Target, a DUF5348 domain-containing protein from Eubacteriales (possibly one domain of a longer chain): MITGVLKTGSGSDIYITGDNSPNNISIRSGQYLYLAVRDCWIPVIIRYSPQTGDWVFQNLENINVNGQKVMLKS

Starting binder, a nanobody of 115 residues: QVQLQESGGGLVQAGGSLRLSCAASGSISSVDFVTWYRQAPGKQREWVATMNSRGSTDYASSVEGRFTLSRDNAKNTVYLQMNSLKPEDTAVYYCNLERRLRLYWGQGTQVTVSS

A model of the two together, with the target as the first chain:
Amino acid sequence: MITGVLKTGSGSDIYITGDNSPNNISIRSGQYLYLAVRDCWIPVIIRYSPQTGDWVFQNLENINVNGQKVMLKS
Amino acid sequence: QVQLQESGGGLVQAGGSLRLSCAASGSISSVDFVTWYRQAPGKQREWVATMNSRGSTDYASSVEGRFTLSRDNAKNTVYLQMNSLKPEDTAVYYCNLERRLRLYWGQGTQVTVSS
């Protein structure tokens, strides 16, 4: 389990930087994550939209992904 | 695979109540997350409520105090009790279950709240 904050980079780069990760963790389009909402986690799929040039949560497309607290289970 | 069937939507007057059901085709005791979303006409989908595997719940601020999640493992069904309904609650409500790192969606059920 890795927790941290999503950071968008140049171009289509996106990473988790965080609390218990020794290095940034690259994220792929279609990847399964957990998004912090209020006091809970919700499962989301993150996807790159080449049409807008933005990353979105497929479940919740109106949230800016940059800066969101996330968890990656493994 | 898990198949989901939402039901319980309909037309109700403002101030009324509805109970939405989300019936799963298998045991829900192994479900890790239950999440309800809703989508009003012309708007983007929004998060409504979630329950984790330990039964802990959280709600969007717009519905907190009015909506309650619960589950009945014997019936493999999750419920969203909606009280004090407002016209702003009019939407298609979608059930989303996470089981073994896979997301399953229902078809949605329409809720219409008349003033």

Residues are numbered sequentially along each chain, so the nanobody numbers follow no antibody scheme. Everything here is computed: the structures are predictions, the rankings are inferred from them, and no binding has been measured.

The site on the target is mostly a strand surface. Y32, Y34, V37, C40, W41, I42, P43 and I45 give it a greasy, partly aromatic character, while R38 adds a positive charge and N59, L60, E61 and N62 form a loop at the edge.

In the starting model, three parts of the nanobody share this surface. From CDR3, E98 hydrogen-bonds to target Y32 and Y34 and also touches P43. L101 rests on Y32, and L103 sits against Y32, P43 and I45. From CDR1, F33 covers Y34, W41 and P43. From CDR2, T50 meets C40 and I42, D58 hydrogen-bonds to the backbone of D39 and touches C40, and Y59 makes a backbone hydrogen bond to R38. The framework contributes too: W47 lies over V37, R38, I42 and L60, E64 forms a salt bridge with R38, and Y37, Q44 and W105 meet the N59 to N62 loop.

Each design below changes the running best, which at first is the starting nanobody. A change is carried forward only if the new design ranks higher.

### Design 1: E98D

The change E98D shortens an acidic side chain in CDR3. Predicted affinity is much lower, and the starting nanobody remains the running best.

E98 hydrogen-bonds to target Y32 and Y34 and packs against both, as well as P43. With D98 the model no longer finds a dependable placement for the nanobody, so there are no new contacts to read. Aspartate keeps the negative charge but is one carbon shorter, so the likely problem is reach.

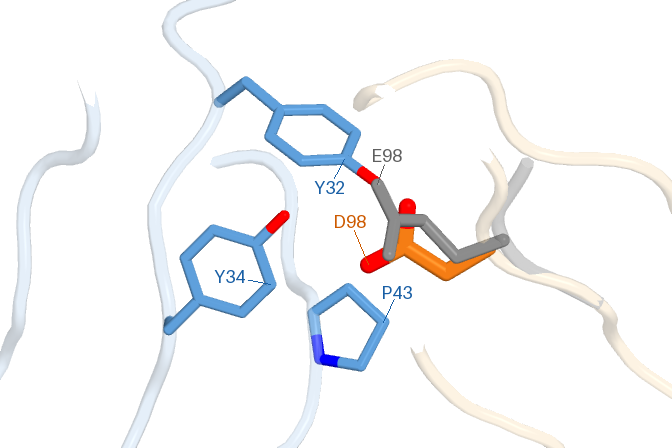
Close-up of E98D, laid onto the earlier design's pose, with the old side chain in gray, the new one in orange and target residues Y32, Y34 and P43 in blue. In every panel, a dashed line is a polar contact in that particular model; the description keeps to bonds found in a majority of the models.

### Design 2: N52Q, E98D, L101F

This design combines N52Q in CDR2 with E98D and L101F in CDR3. It scores far below the running best, which is unchanged.

In the running best, N52 has no steady contact with the target, E98 holds Y32 and Y34, and L101 rests on Y32. Again no trustworthy pose emerges. The result is in line with E98D alone, which fares just as badly, but the set cannot show what N52Q or L101F does by itself.

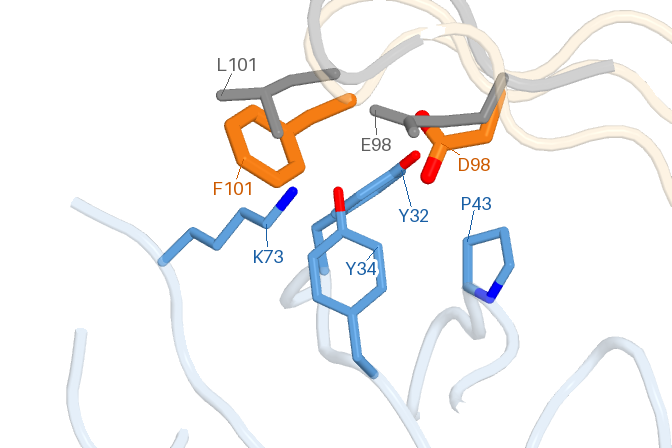
Close-up of E98D and L101F, laid onto the earlier design's pose, with target residues Y32, Y34, P43 and K73.

### Design 3: L101F

Here L101F is made alone, putting an aromatic ring in place of a branched aliphatic side chain in CDR3. The calculation sees essentially no difference in affinity, so the running best stays as it is.

The pose, however, does change. L101 touches target Y32, whereas F101 packs against M1, T3 and M71 and makes a backbone hydrogen bond to W41. The model has found another way to place the nanobody, ranked about level with the first. Because the whole arrangement differs, this is not a clean test of phenylalanine against Y32.

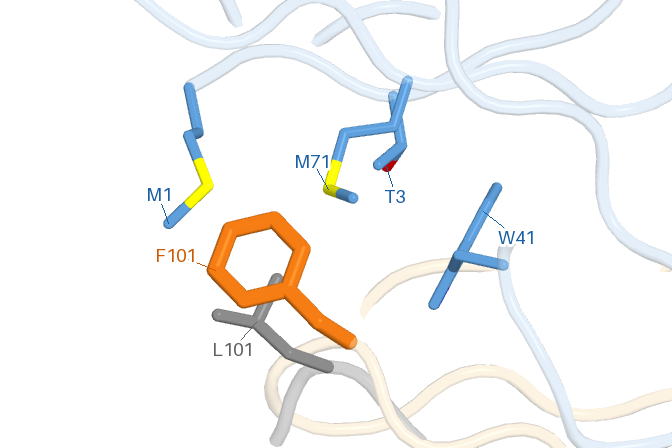
Close-up of L101F, with the old binder laid onto the new pose and target residues M1, T3, W41 and M71.

### Design 4: T35V, Y59R, N96G

Three changes come together: T35V in CDR1, Y59R in CDR2 and N96G in CDR3. The design is strongly disfavored by the calculation, and the running best is kept.

T35 lies at the fringe of target I42 and P43, and N96 is similarly marginal to P43 and N59. Y59 makes a backbone hydrogen bond to R38. The new design has no reliable pose. One plausible contributor is Y59R, which brings a positive charge toward the positively charged R38, but nothing here separates it from the other two changes.

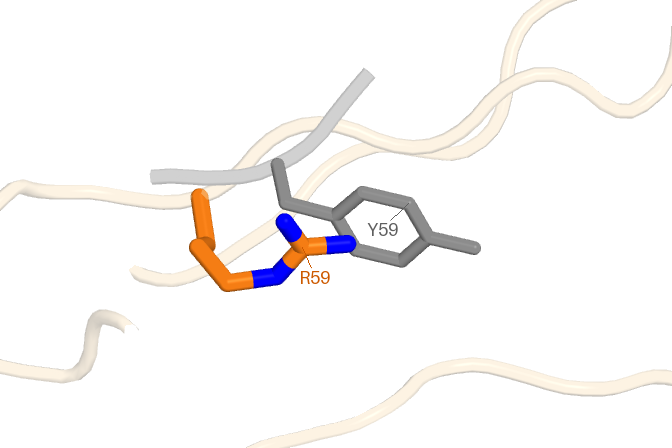
Close-up of Y59R, where no target residue is close enough to be drawn.

### Design 5: N96W, R102W, L103W

This design places three tryptophans in CDR3: N96W, R102W and L103W. It is expected to be a much weaker binder, and the running best does not move.

Of the three original residues, only L103 has substantial contacts, against target Y32, P43 and I45; N96 and R102 sit at the margins. The predicted placement is lost. Three large side chains in one short loop may simply be too bulky for the space available, though the blame cannot be divided among them.

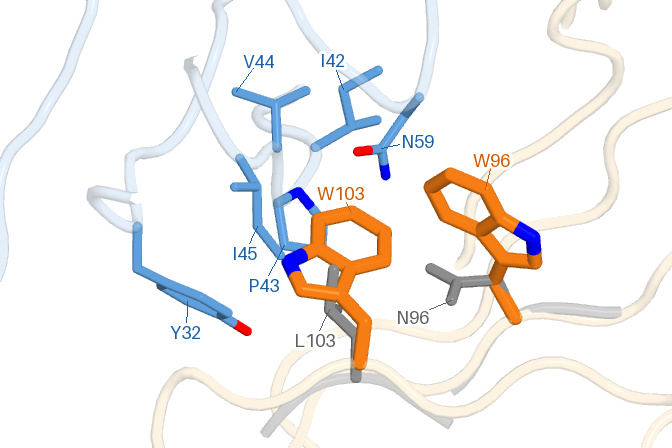
Close-up of N96W and L103W, laid onto the earlier design's pose, with target residues Y32, I42, P43, V44, I45 and N59.

### Design 6: Y59F

Y59F removes a single hydroxyl group from a CDR2 side chain. Predicted affinity falls, though less drastically than in the designs with no dependable pose, and the running best stands.

The listed contact is the same before and after: a hydrogen bond from the backbone of residue 59 to target R38. That bond does not depend on the side chain, so its survival is no surprise. The contacts therefore don't explain the drop. All they allow is the inference that the tyrosine's polar hydroxyl is useful in some way they do not capture.

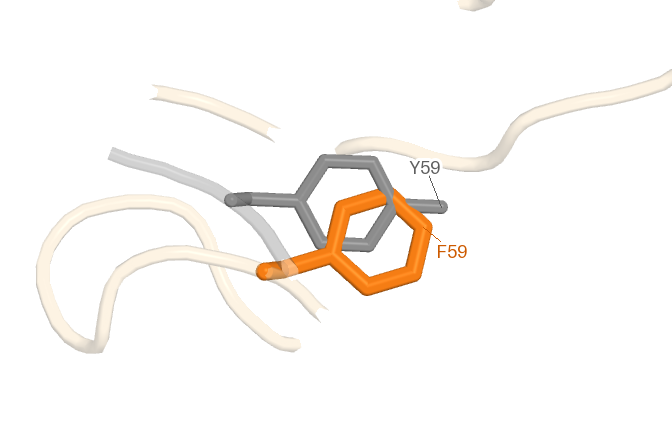
Close-up of Y59F, where no target residue is close enough to be drawn.

### Design 7: L103F

L103F swaps leucine for a larger, aromatic residue in CDR3. Predicted affinity drops sharply, and the running best is retained.

L103 packs against target Y32, P43 and I45, a compact greasy patch. Phenylalanine is greasy as well, yet the model cannot place the nanobody with any assurance. Since hydrophobic character is preserved, the added size is the more likely obstacle.

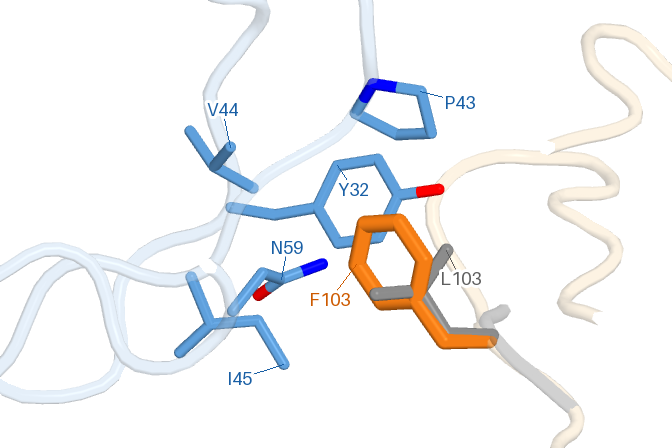
Close-up of L103F, laid onto the earlier design's pose, with target residues Y32, P43, V44, I45 and N59.

### Design 8: D58N, L101M, L103V

This design joins D58N in CDR2 to L101M and L103V in CDR3. It ranks far lower than the running best, which carries on unchanged.

D58 hydrogen-bonds to the backbone of target D39 and touches C40, but its negative charge also sits near that of D39. L101 and L103 supply greasy contacts to Y32, P43 and I45. No dependable pose is left to compare. Trimming L103 to valine could cost packing, but with three changes at once, neither that nor the value of D58N can be settled.

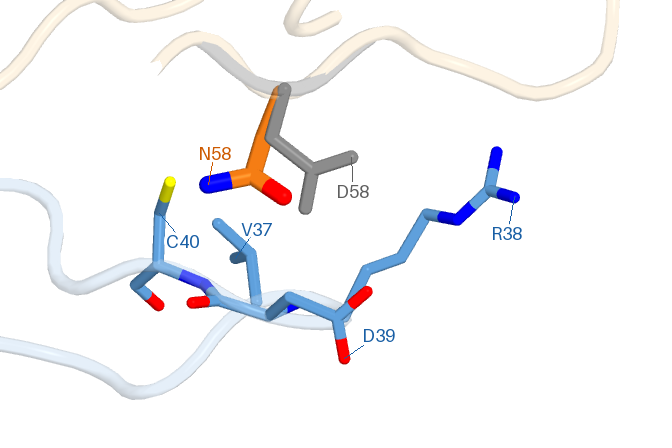
Close-up of D58N, laid onto the earlier design's pose, with target residues V37, R38, D39 and C40.

### Design 9: D58A

D58A, made alone, cuts the acidic CDR2 side chain back to a methyl group. Predicted affinity rises, and this design becomes the running best, so A58 is carried forward.

The hydrogen bond to the backbone of target D39 disappears, while the contact with C40 remains. Losing a hydrogen bond might be expected to hurt. The likely compensation is electrostatic: D58 and D39 are both negatively charged and close together, and alanine removes that repulsion.

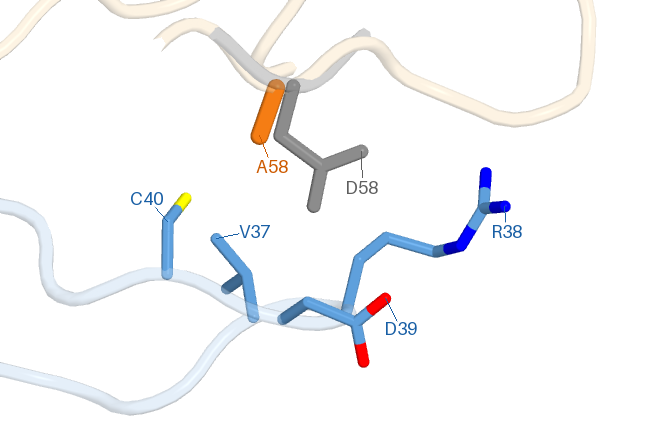
Close-up of D58A, with target residues V37, R38, D39 and C40.

### Design 10: E98D

E98D is now tried in the background that carries A58. It is again expected to be a far weaker binder, and the running best keeps E98.

The starting point is familiar: E98 hydrogen-bonds to target Y32 and Y34 and packs on Y32, Y34 and P43. With D98, the placement once more becomes unreliable. The relief at position 58 does not rescue the shorter acid, which again suggests that length matters here as well as charge.

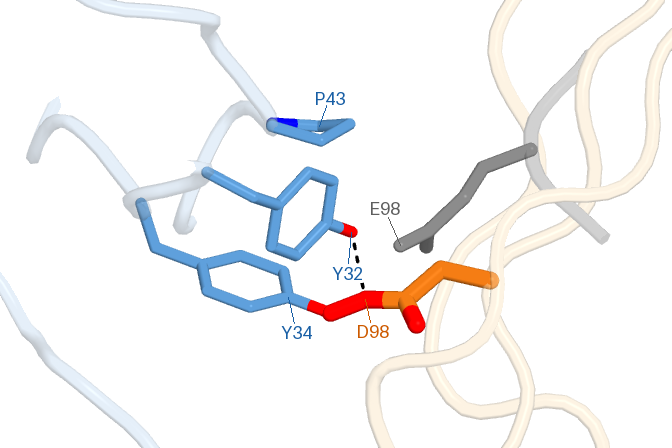
Close-up of E98D in the background carrying A58, with target residues Y32, Y34 and P43.

### Design 11: A58I

A58I replaces the new alanine in CDR2 with a much larger greasy residue. The calculation disfavors it heavily, and A58 stays in the running best.

The contacts alone would suggest the opposite. A58 touches target C40, whereas I58 touches both C40 and R38. An extra contact evidently does not guarantee a better ranking. The bulk of isoleucine may strain the fit at this spot, but the contact list doesn't show such a cost directly.

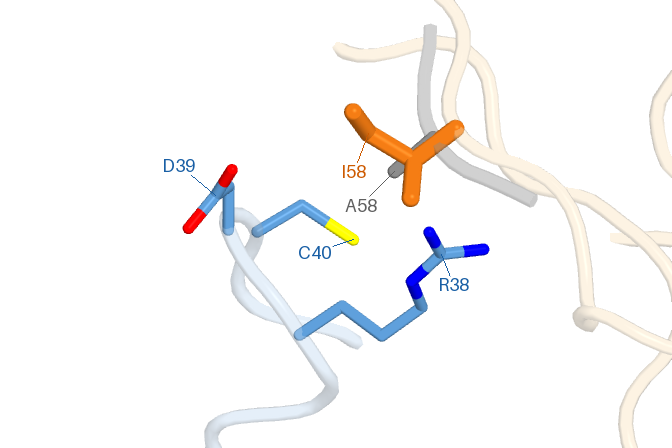
Close-up of A58I, with target residues R38, D39 and C40.

### Design 12: L101F

L101F returns, now alongside A58. Predicted affinity is practically unchanged, so the running best keeps L101.

This time F101 stays on target Y32, where L101 also sits, and adds contacts with Y34 and K73. An aromatic ring is a reasonable partner for the two tyrosines, yet the wider contact brings no predicted gain by itself. Phenylalanine looks tolerated here, not clearly preferred.

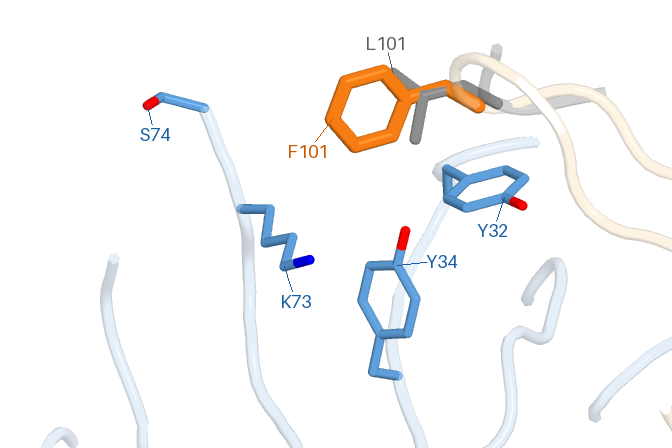
Close-up of L101F in the background carrying A58, with target residues Y32, Y34, K73 and S74.

### Design 13: L101V

L101V takes the same CDR3 position in the other direction, to a smaller side chain. It scores far below the running best, which is left as it was.

L101 packs on target Y32. With V101 the model gives no dependable pose. Valine is just as greasy in kind but shorter, so it probably covers the tyrosine less well. Together with the neutral result for phenylalanine, this suggests that position 101 needs a side chain of some size.

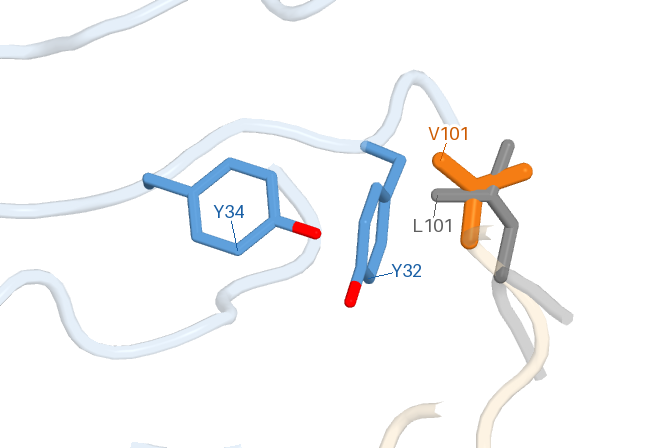
Close-up of L101V, with target residues Y32 and Y34.

### Design 14: E98L

E98L exchanges the acidic CDR3 side chain for a greasy one of broadly similar size. Predicted affinity is far lower, and the running best still carries E98.

E98 both hydrogen-bonds to target Y32 and Y34 and packs around them and P43. Leucine could keep some of the packing, but its side chain cannot hydrogen-bond. The pose is no longer reliable, which points to the polar part of glutamate's role as something the model relies on.

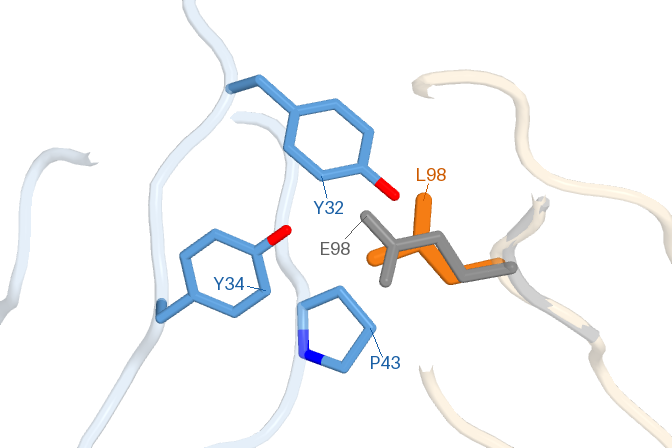
Close-up of E98L, laid onto the earlier design's pose, with target residues Y32, Y34 and P43.

### Design 15: N52Q, E98D, L101F

The earlier trio of N52Q, E98D and L101F is repeated with A58 in place. The design scores below the running best, a plain loss but not a collapse, and none of the three is carried forward.

Here the pose can be read. D98 keeps the hydrogen bonds to target Y32 and Y34 and the packing on Y32, Y34 and P43. F101 touches Y32 and K73, and Q52 gains C40, while framework W47 loses its contact with C40. L101F alone is neutral in this background, so the loss probably involves E98D, N52Q or both. E98D alone does worse still, but the contacts don't say why the trio softens its effect.

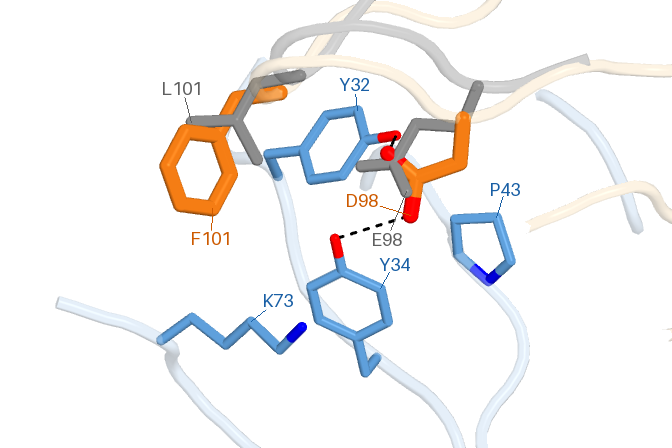
Close-up of E98D and L101F in the background carrying A58, with target residues Y32, Y34, P43 and K73.

### Design 16: F33T, S56T, L101F

This design combines F33T in CDR1, S56T in CDR2 and L101F in CDR3. It is favored by the calculation over the running best and replaces it, so T33, T56 and F101 join A58.

T33 keeps the contact with target P43 but gives up Y34, which F101 now covers along with Y32 and K73. T56 only grazes C40, and W47 no longer touches that cysteine. Because L101F alone is neutral, the gain seems to need F33T, S56T or their combination with F101. One possibility is that the aromatic ring at 101 makes up for the one lost at 33, but no design isolates this.

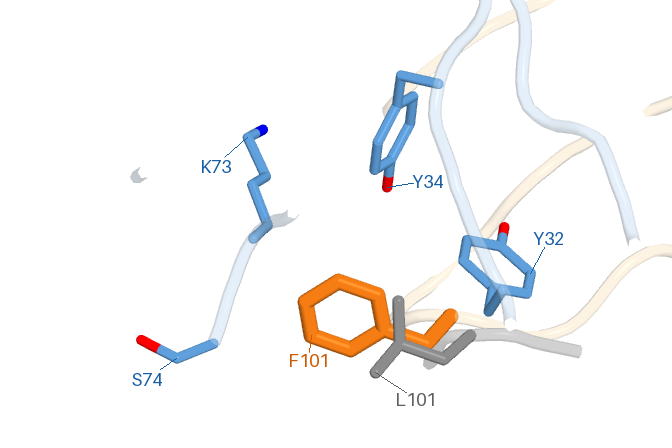
Close-up of L101F, made together with F33T and S56T, with target residues Y32, Y34, K73 and S74.

### Design 17: R102G

R102G removes a long, positively charged side chain from CDR3, next to F101. Predicted affinity is lower, and the running best keeps R102.

Residue 102 itself has only a marginal contact with target Y32, both before and after. The visible difference is next door, where F101 loses its packing on Y34. The effect may therefore be indirect, with the loss of a large side chain disturbing its neighbor.

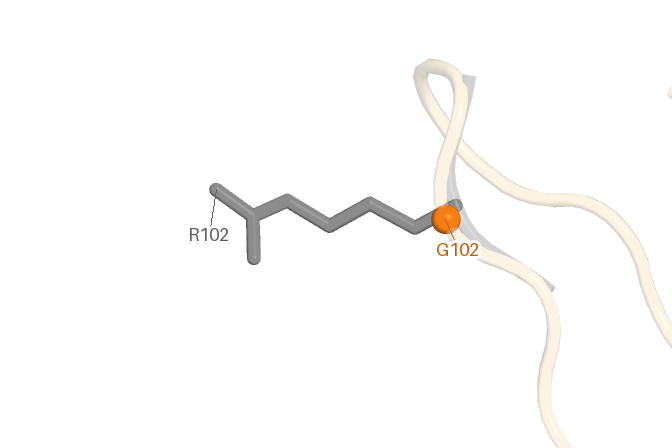
Close-up of R102G, where no target residue is close enough to be drawn.

### Design 18: E98I

E98I tests another greasy residue at the CDR3 glutamate. It is expected to be a much weaker binder, and the running best is unchanged.

As with leucine, the hydrogen bonds from E98 to target Y32 and Y34 have no possible replacement in the isoleucine side chain, and no dependable pose results. The same inference fits both: greasy bulk cannot stand in for a polar, charged group here.

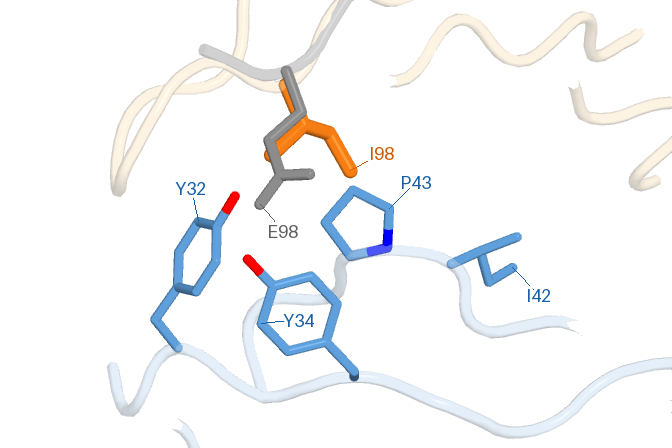
Close-up of E98I, laid onto the earlier design's pose, with target residues Y32, Y34, I42 and P43.

### Design 19: T56S, Y59E, L103D

This design changes T56S and Y59E in CDR2 and L103D in CDR3. Predicted affinity falls steeply, and the running best holds.

T56 barely reaches target C40, Y59 makes its backbone hydrogen bond to R38, and L103 packs on Y32, P43 and I45. The placement is lost. L103D is a plausible contributor, since it puts a charge against a greasy patch, but the three changes are not separated.

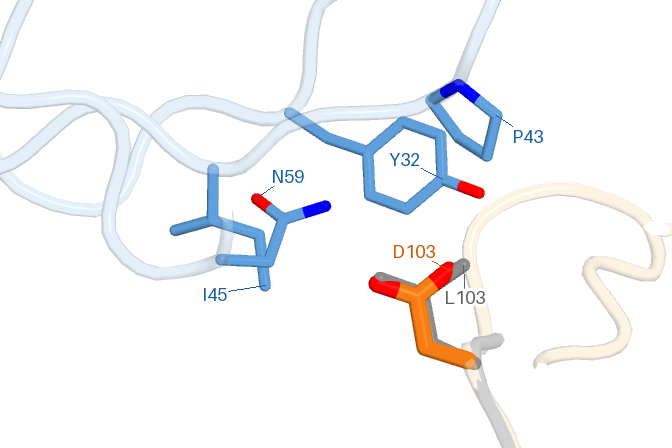
Close-up of L103D, laid onto the earlier design's pose, with target residues Y32, P43, I45 and N59.

### The final design

The best design carries four changes from the start, F33T, S56T, D58A and L101F, and its predicted affinity is far higher than that of the starting nanobody: QVQLQESGGGLVQAGGSLRLSCAASGSISSVDTVTWYRQAPGKQREWVATMNSRGTTAYASSVEGRFTLSRDNAKNTVYLQMNSLKPEDTAVYYCNLERRFRLYWGQGTQVTVSS

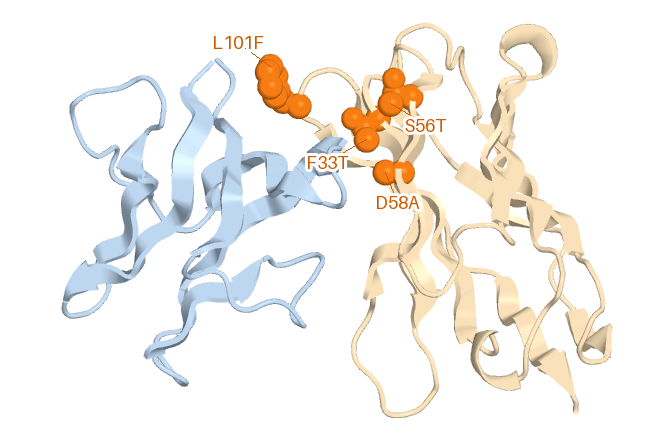
The whole final complex, with the target in pale blue, the binder in pale orange and the side chains at F33T, S56T, D58A and L101F as orange spheres.

### What this target wants from a binder

The predictions favor a CDR3 that combines one acidic anchor with greasy neighbors. At position 98, facing target Y32, Y34 and P43, they favor glutamate: aspartate, leucine and isoleucine each rank far lower when tried alone. The side chain seems to need both a polar, charged end and enough length.

At position 101, over Y32, the need is for a greasy side chain of sufficient size. Leucine and phenylalanine rank about equally when swapped alone, while valine does much worse. At position 103, against Y32, P43 and I45, leucine is the safest choice. Phenylalanine alone is strongly disfavored, and tryptophan, valine and aspartate appear only in failed combinations. R102 is also worth keeping, although it hardly meets the target.

In CDR2, near D39 and C40, a small neutral residue suits position 58. Alanine improves on aspartate, probably by removing a clash of like charges, while isoleucine is heavily disfavored despite an added contact. Tyrosine is preferred to phenylalanine at 59, for reasons the contacts leave open. Threonine at 33 and 56 belongs to a successful combination, but its separate value is unknown.

The framework contacts, including W47 over V37, R38, I42 and L60 and the salt bridge from E64 to R38, persist in the final model. They were never varied, so their importance is presumed, not tested. The main things to avoid are a shortened or greasy residue at 98, extra bulk at 58 or 103, and negative charge beside D39.